# Side-chain swaps in a minibinder against a glutaredoxin domain-containing protein

The target was a glutaredoxin domain-containing protein from Chloroflexota, and the sequence used may represent a single domain of it.

Target sequence: MSNGLPPPEIIILPATGCRRSRKVLEYLETHHIPFTRIDLESTRGRELAAQYNLKASPGILVNEKSINPFDLLVQPTCQIDESAAQAIFRQGG

The site lay mostly on loops, comprising target residues A15 to C18, L40, E41, L54 to S57 and N68, while helices supplied R20, R46 and F70. The binder was an 86-residue minibinder.

Starting sequence: SRLRKIRERIDSYLSLDVYEGEPFGMLMLLFEFRGKRFRVEAYRTEDGRIDVEVFVNGIEKLDSSVPASTPRRVIVDEILKVIESQ

Structure prediction before any mutation:
Amino acid sequence: MSNGLPPPEIIILPATGCRRSRKVLEYLETHHIPFTRIDLESTRGRELAAQYNLKASPGILVNEKSINPFDLLVQPTCQIDESAAQAIFRQGG
Amino acid sequence: SRLRKIRERIDSYLSLDVYEGEPFGMLMLLFEFRGKRFRVEAYRTEDGRIDVEVFVNGIEKLDSSVPASTPRRVIVDEILKVIESQ
Repeated sequence: MSNGLPPPEIIILPATGCRRSRKVLEYLETHHIPFTRIDLESTRGRELAAQYNLKASPGILVNEKSINPFDLLVQPTCQIDESAAQAIFRQGG
Repeated sequence: SRLRKIRERIDSYLSLDVYEGEPFGMLMLLFEFRGKRFRVEAYRTEDGRIDVEVFVNGIEKLDSSVPASTPRRVIVDEILKVIESQ
């Protein structure tokens, strides 16, 4: 994918106590990838969870489409799949 | 009662979203009960298990892994036992 593409719009809805949420936030912060944080348990977070029918934490919205966090994180170690992360966060999925 | 309605909701979502699994083998429910916020998550794993997690005000109170052949009622009862104890 070319460097000329606009960056995707990323919203992360982290949940309190959620290891997956922490790993996703750490990845974005470490790689300097801009995102908007909306806590999943907040009023707005619950509205978005209902709107997008989110089935797992964290909520991950990229260009207004929900991403299943288990497509990004490899269990049981809860590690980011780098190839998936590049596709999702650099290329908009 | 609210507790019975919570049980019915959990049971229904487990049946449809985890056991029947289409298109996902997972669920997440967010609700308030007795002034506390609950997050209930359940999902099928690749190795044929169901992982069940319950958080109360962000603190993990249940982290259980059972065979996918486990009767749904067993999982519902386990979750409800945690909720009732809060």

All structures and binding effects described here were computed, and it would take experiments to confirm them.

The starting binder met the target mainly through its strands. Strand 1 presented M26, M28, L30 and E32, strand 2 presented R39, E41 and Y43, and strand 3 added E53 and F55, with D17 reaching in from helix 1. Each mutant was built on the best design so far, called the parent sequence.

## F55Y and E84A

Modelling indicated that F55Y with E84A strengthened the interface. Binder F55 had rested against target G17, whereas the tyrosine only grazed T16 and G17. Position 84, on binder helix 2, had no lasting contact before or after. Alanine generally suits a helix, but the contacts did not explain the gain or show which swap supplied it. Both were carried forward.

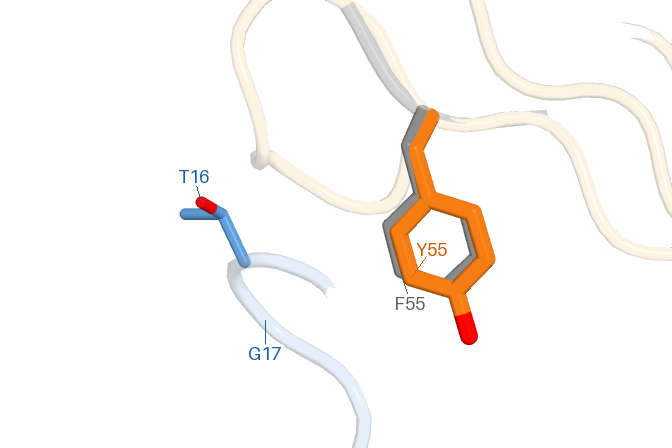
F55Y beside target T16 and G17, with the old side chain in gray, the new one in orange and target residues in blue. Dashes in these pictures mark polar contacts in a single prediction; a bond that most other predictions lack is treated as absent in the text.

## E41Q and Y43L

Judged against the parent sequence, E41Q with Y43L conferred greatly diminished predicted binding. Binder E41 had formed a salt bridge with target R20 and hydrogen-bonded to the side chain and backbone of target S57. Glutamine kept only the side-chain bond, and binder E53 lost its own bridge to R20. Leucine at 43 still lay against target F70, so the missing charge seemed the likelier cause, though the swaps were not separated.

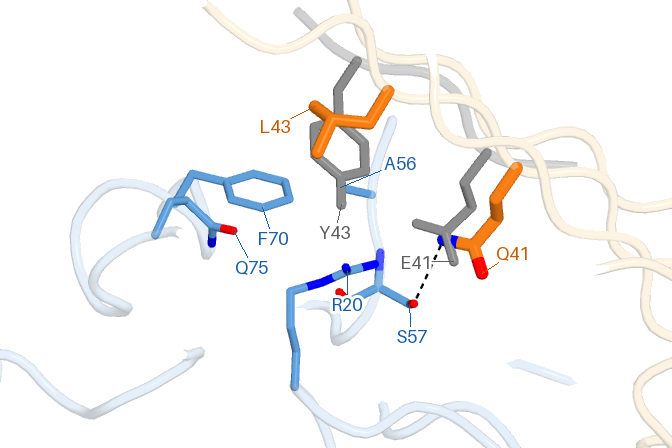
E41Q and Y43L with target R20, S57 and F70.

## L27E and R39K

L27E with R39K left the binder's modelled hold on the target far looser. Binder R39 had lain against target A15, hydrogen-bonded to the T16 backbone and paired with target E41, while binder L27 only brushed target K55. The mutant could not be placed reliably. Lysine keeps the charge but lacks arginine's flat, branched set of donors, which may have mattered, as may the new charge on strand 1.

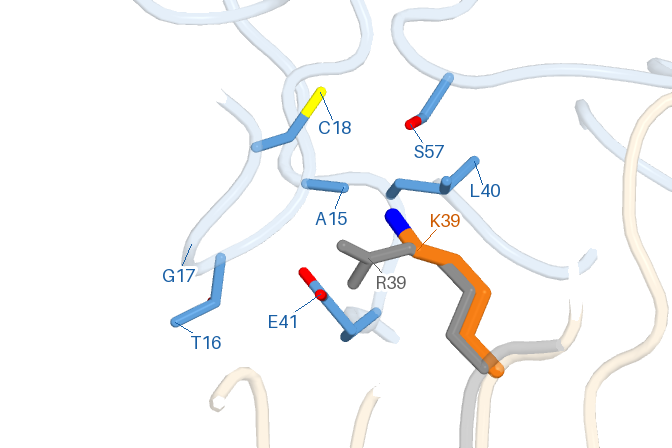
R39K, superimposed on the parent's pose, near target A15, T16 and E41.

## E41D and Y55F

The computed verdict on E41D with Y55F was much poorer binding. No convincing complex emerged. Y55F merely restored the starting residue, which pointed to E41D as the main problem. Aspartate is a methylene shorter, and probably could not reach target R20 and S57 as glutamate had.

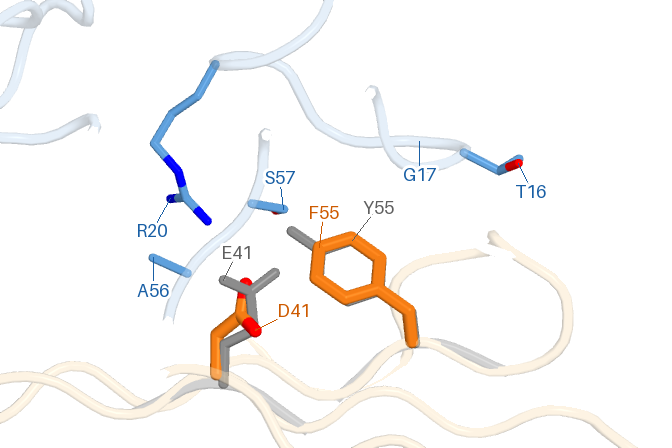
E41D and Y55F, overlaid on the parent's pose, with target T16, G17, R20 and S57.

## L27S and M28F

The model had L27S with M28F weakening the interface severely. Binder M28 had nestled among target L40, L54, K55, A56 and S57, its backbone hydrogen-bonded to that of K55. The mutant found no dependable binding mode. A rigid ring may have fitted badly where flexible methionine had, although serine at 27 could also have unsettled the strand.

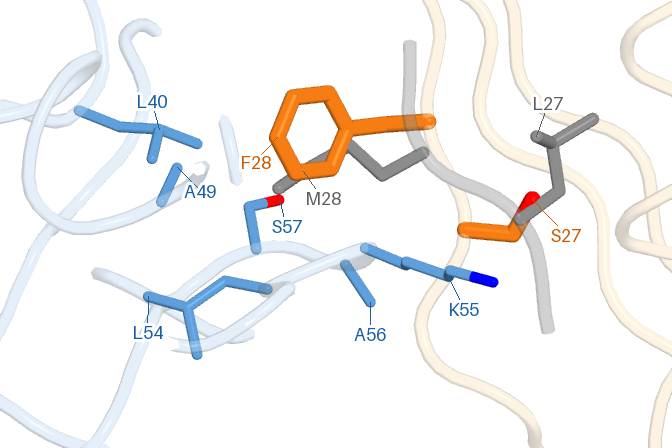
M28F and L27S among target L40 and L54 to S57.

## M26P and L30Q

Relative to the parent sequence, M26P with L30Q was predicted to bind far more weakly. Binder M26 had touched target K55, N68 and F70, and binder L30 had touched target L40. The mutant's position on the target was uncertain. Proline lacks an amide hydrogen and tends to distort strands, and glutamine made a hydrophobic contact residue polar, so either could have been responsible.

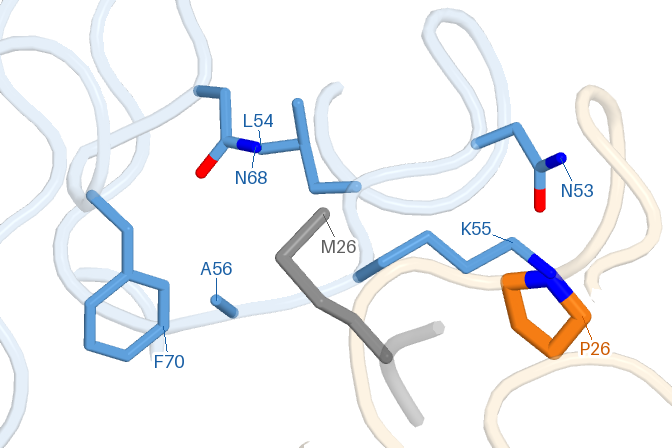
M26P, placed in the parent's pose, beside target K55, N68 and F70.

## E53D

E53D alone left the predicted grip much looser. The salt bridge from binder strand 3 to target R20 disappeared, and binder E41 lost its bond to the target S57 backbone. A new contact between binder L30 and target R46 did not compensate. Since the charge was unchanged, the acid apparently needed the reach of glutamate.

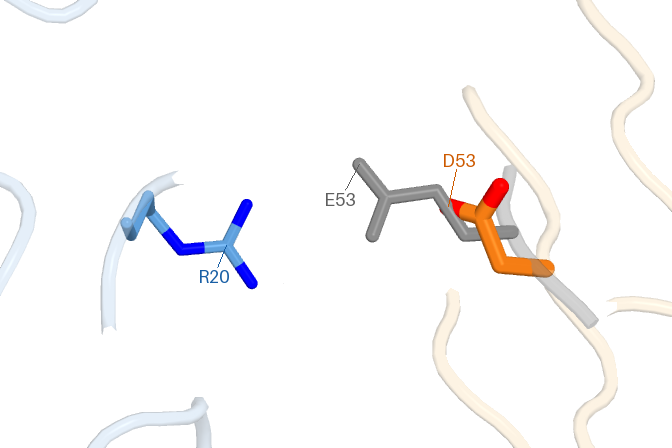
E53D and target R20.

## D17N and E53V

For D17N with E53V, the prediction came down to far poorer binding. Binder D17 had paired with target K55, and binder E53 with target R20. With these acids neutralized, no trustworthy pose was found. Losing the bridge to R20 would fit the E53D result, but the cost of D17N itself remained unknown.

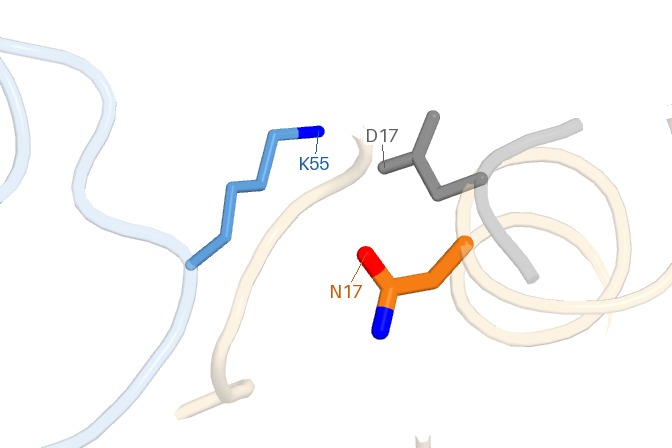
D17N, superimposed on the parent's pose, next to target K55.

## E41Y

According to the model, E41Y weakened the interface drastically. The binder no longer settled into a credible complex. Tyrosine cannot form a salt bridge with target R20, and its ring was probably a poor substitute for the carboxylate beside target S57. This single swap showed that binder position 41 mattered in itself.

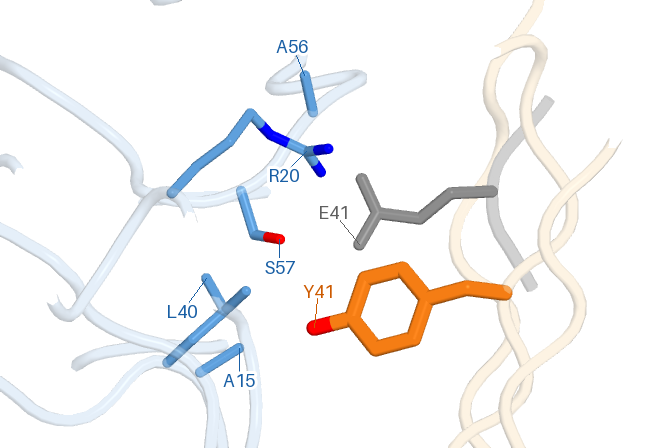
E41Y with target A15, R20 and S57.

## Y13E and Y43F

Compared with the parent sequence, Y13E with Y43F conferred improved predicted binding. Binder F43 lay against target F70 just as tyrosine had, so that contact did not need the hydroxyl. Position 13, on binder helix 1, made no persistent contact as either residue. A less polar ring may have suited F70, or an extra acid the site's basic residues, but the contacts did not settle the matter. Both swaps joined the parent sequence.

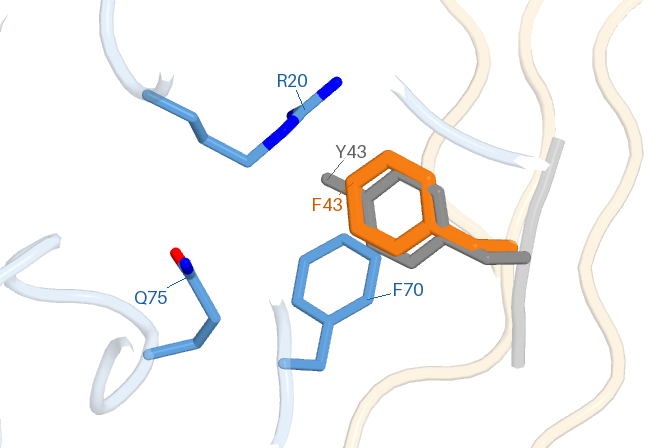
Y43F with target R20, F70 and Q75.

## L27F and M28Q

L27F with M28Q loosened the computed hold considerably. No reliable placement survived. Glutamine is about as long as methionine, but its amide would probably be costly to bury against target L40 and L54. As with M28F, an accompanying swap at binder position 27 prevented a firm assignment of blame.

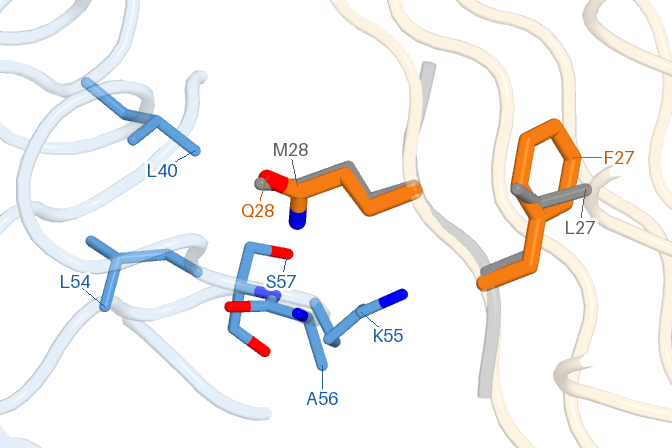
M28Q and L27F beside target L40 and L54 to S57.

## L30T and R39L

The upshot of L30T with R39L was much poorer predicted binding. Binder L39 still met target A15 but could not reproduce arginine's bonds to target T16 and E41. Binder position 30 went from skimming target L40 to lying against R46.

Elsewhere, binder M26 came away from target K55, N68 and F70, while binder E13, P23 and R37 picked up target K55, F70 and E41, respectively. This looked like a shift in seating whose new contacts did not repay the losses.

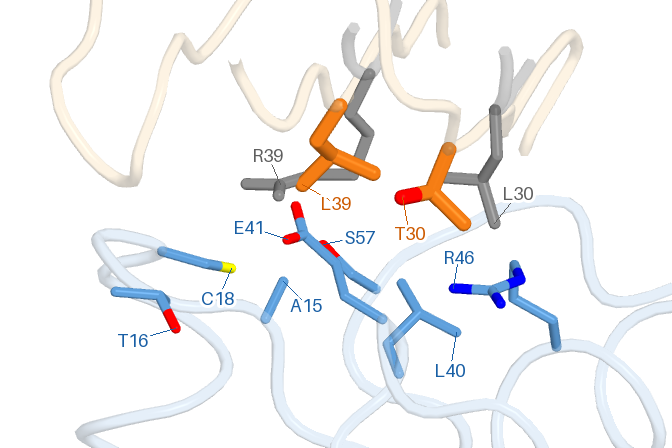
R39L and L30T with target A15, T16, L40, E41 and R46.

## L30R

In the model, L30R sharply weakened the interface. The arginine hydrogen-bonded to the target L40 backbone and leaned on target R46, bringing like charges together. Binder M26 again lost target K55, N68 and F70. Repulsion and a displaced strand 1 plausibly outweighed the new bond.

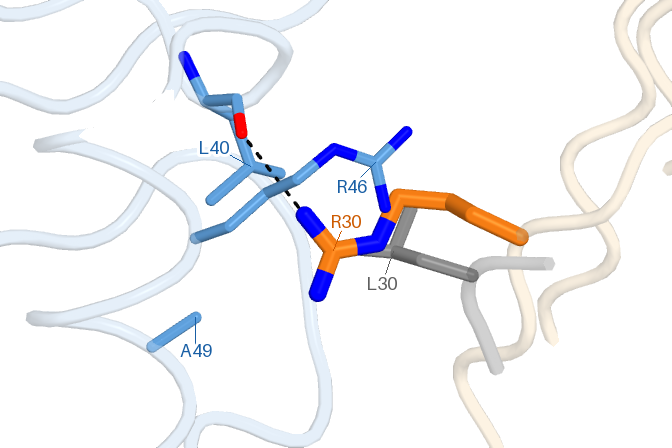
L30R near target L40, R46 and A49.

## L27D and E41A

Set against the parent sequence, L27D with E41A greatly reduced the expected binding. The complex was poorly defined. Alanine offered no polar group to target R20 or S57, consistent with the other losses at binder position 41. Aspartate, a poor strand former, may have added to the damage at 27.

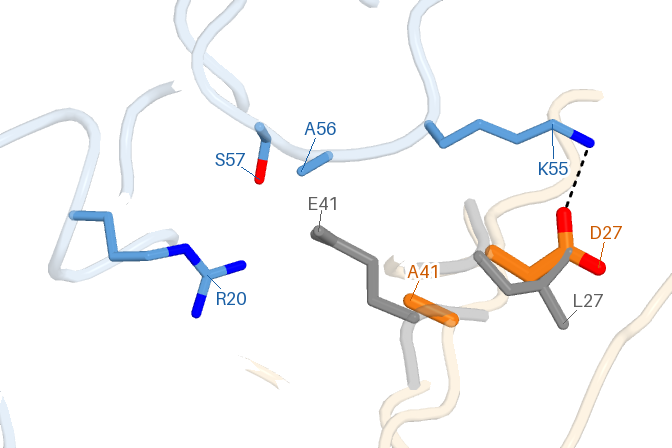
E41A and L27D with target R20, K55 and S57.

## R39I and E53M

R39I with E53M left the modelled hold far slacker. Binder I39 touched target A15 and E41 without arginine's hydrogen bond or salt bridge, and binder M53 let go of target R20. Binder M26 lost its contacts too, while binder E13, P23 and Y55 gained target K55, F70 and C18, respectively. Hydrophobic side chains apparently could not stand in for this pair of charged ones.

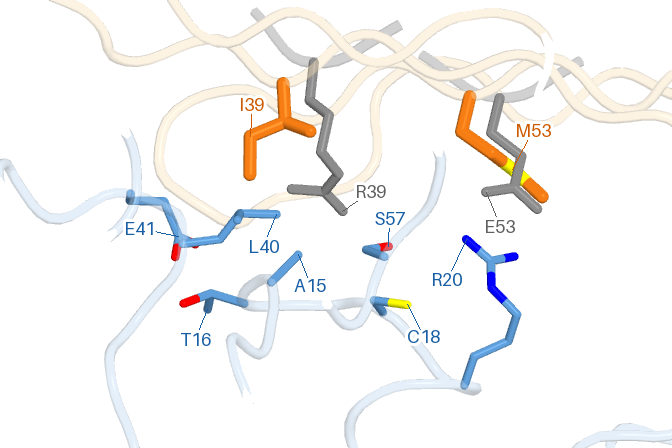
R39I and E53M with target A15, T16, R20 and E41.

## L27M

The net result of L27M was improved predicted binding. On binder strand 1, methionine only brushed target K55, as leucine had. The gain belonged to this swap, but the contacts did not explain it. It was kept.

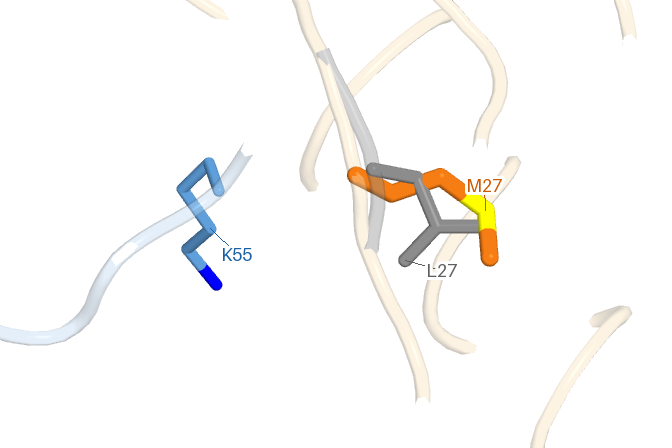
L27M beside target K55.

## The resulting design

The best design carried Y13E, L27M, Y43F, F55Y and E84A. It was predicted to bind far better than the starting sequence, with a confidently modelled interface.

Final sequence: SRLRKIRERIDSELSLDVYEGEPFGMMMLLFEFRGKRFRVEAFRTEDGRIDVEVYVNGIEKLDSSVPASTPRRVIVDEILKVIASQ

In this complex, binder E13 joined D17 in pairing with target K55, a bridge not seen when Y13E was introduced. Binder Y55 rested on target G17, and binder L30 on target R46, which no longer showed its starting salt bridge to binder E32.

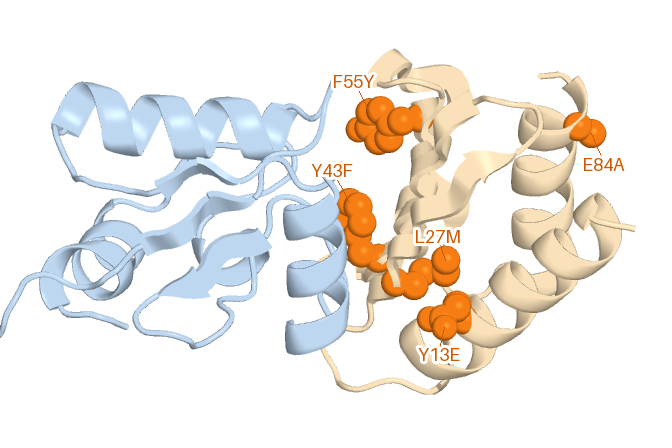
The final complex, with the target in pale blue, the binder in pale orange and side chains that differ from the start as orange spheres.

## What this target wanted from a binder

The predictions favored glutamates at binder positions 41 and 53 facing target R20, with 41 also bonding to target S57. Single swaps supported both positions. On the less direct evidence of paired swaps, they favored arginine at binder 39 for target A15, T16 and E41, and methionines at binder 26 and 28 along the target loop around K55. The best design also offered phenylalanine at 43 to target F70, acids at 13 and 17 to target K55, leucine at 30 and tyrosine at 55. Methionine was preferred to leucine at 27.

The predictions argued against shortening or neutralizing the acids facing target R20, and against placing a positive charge beside target R46. More tentatively, they disfavored replacing binder R39, putting proline in strand 1, or making position 28 aromatic or polar. The predicted gains all came from mutants that left binder M26, M28, R39, E41 and E53 in place.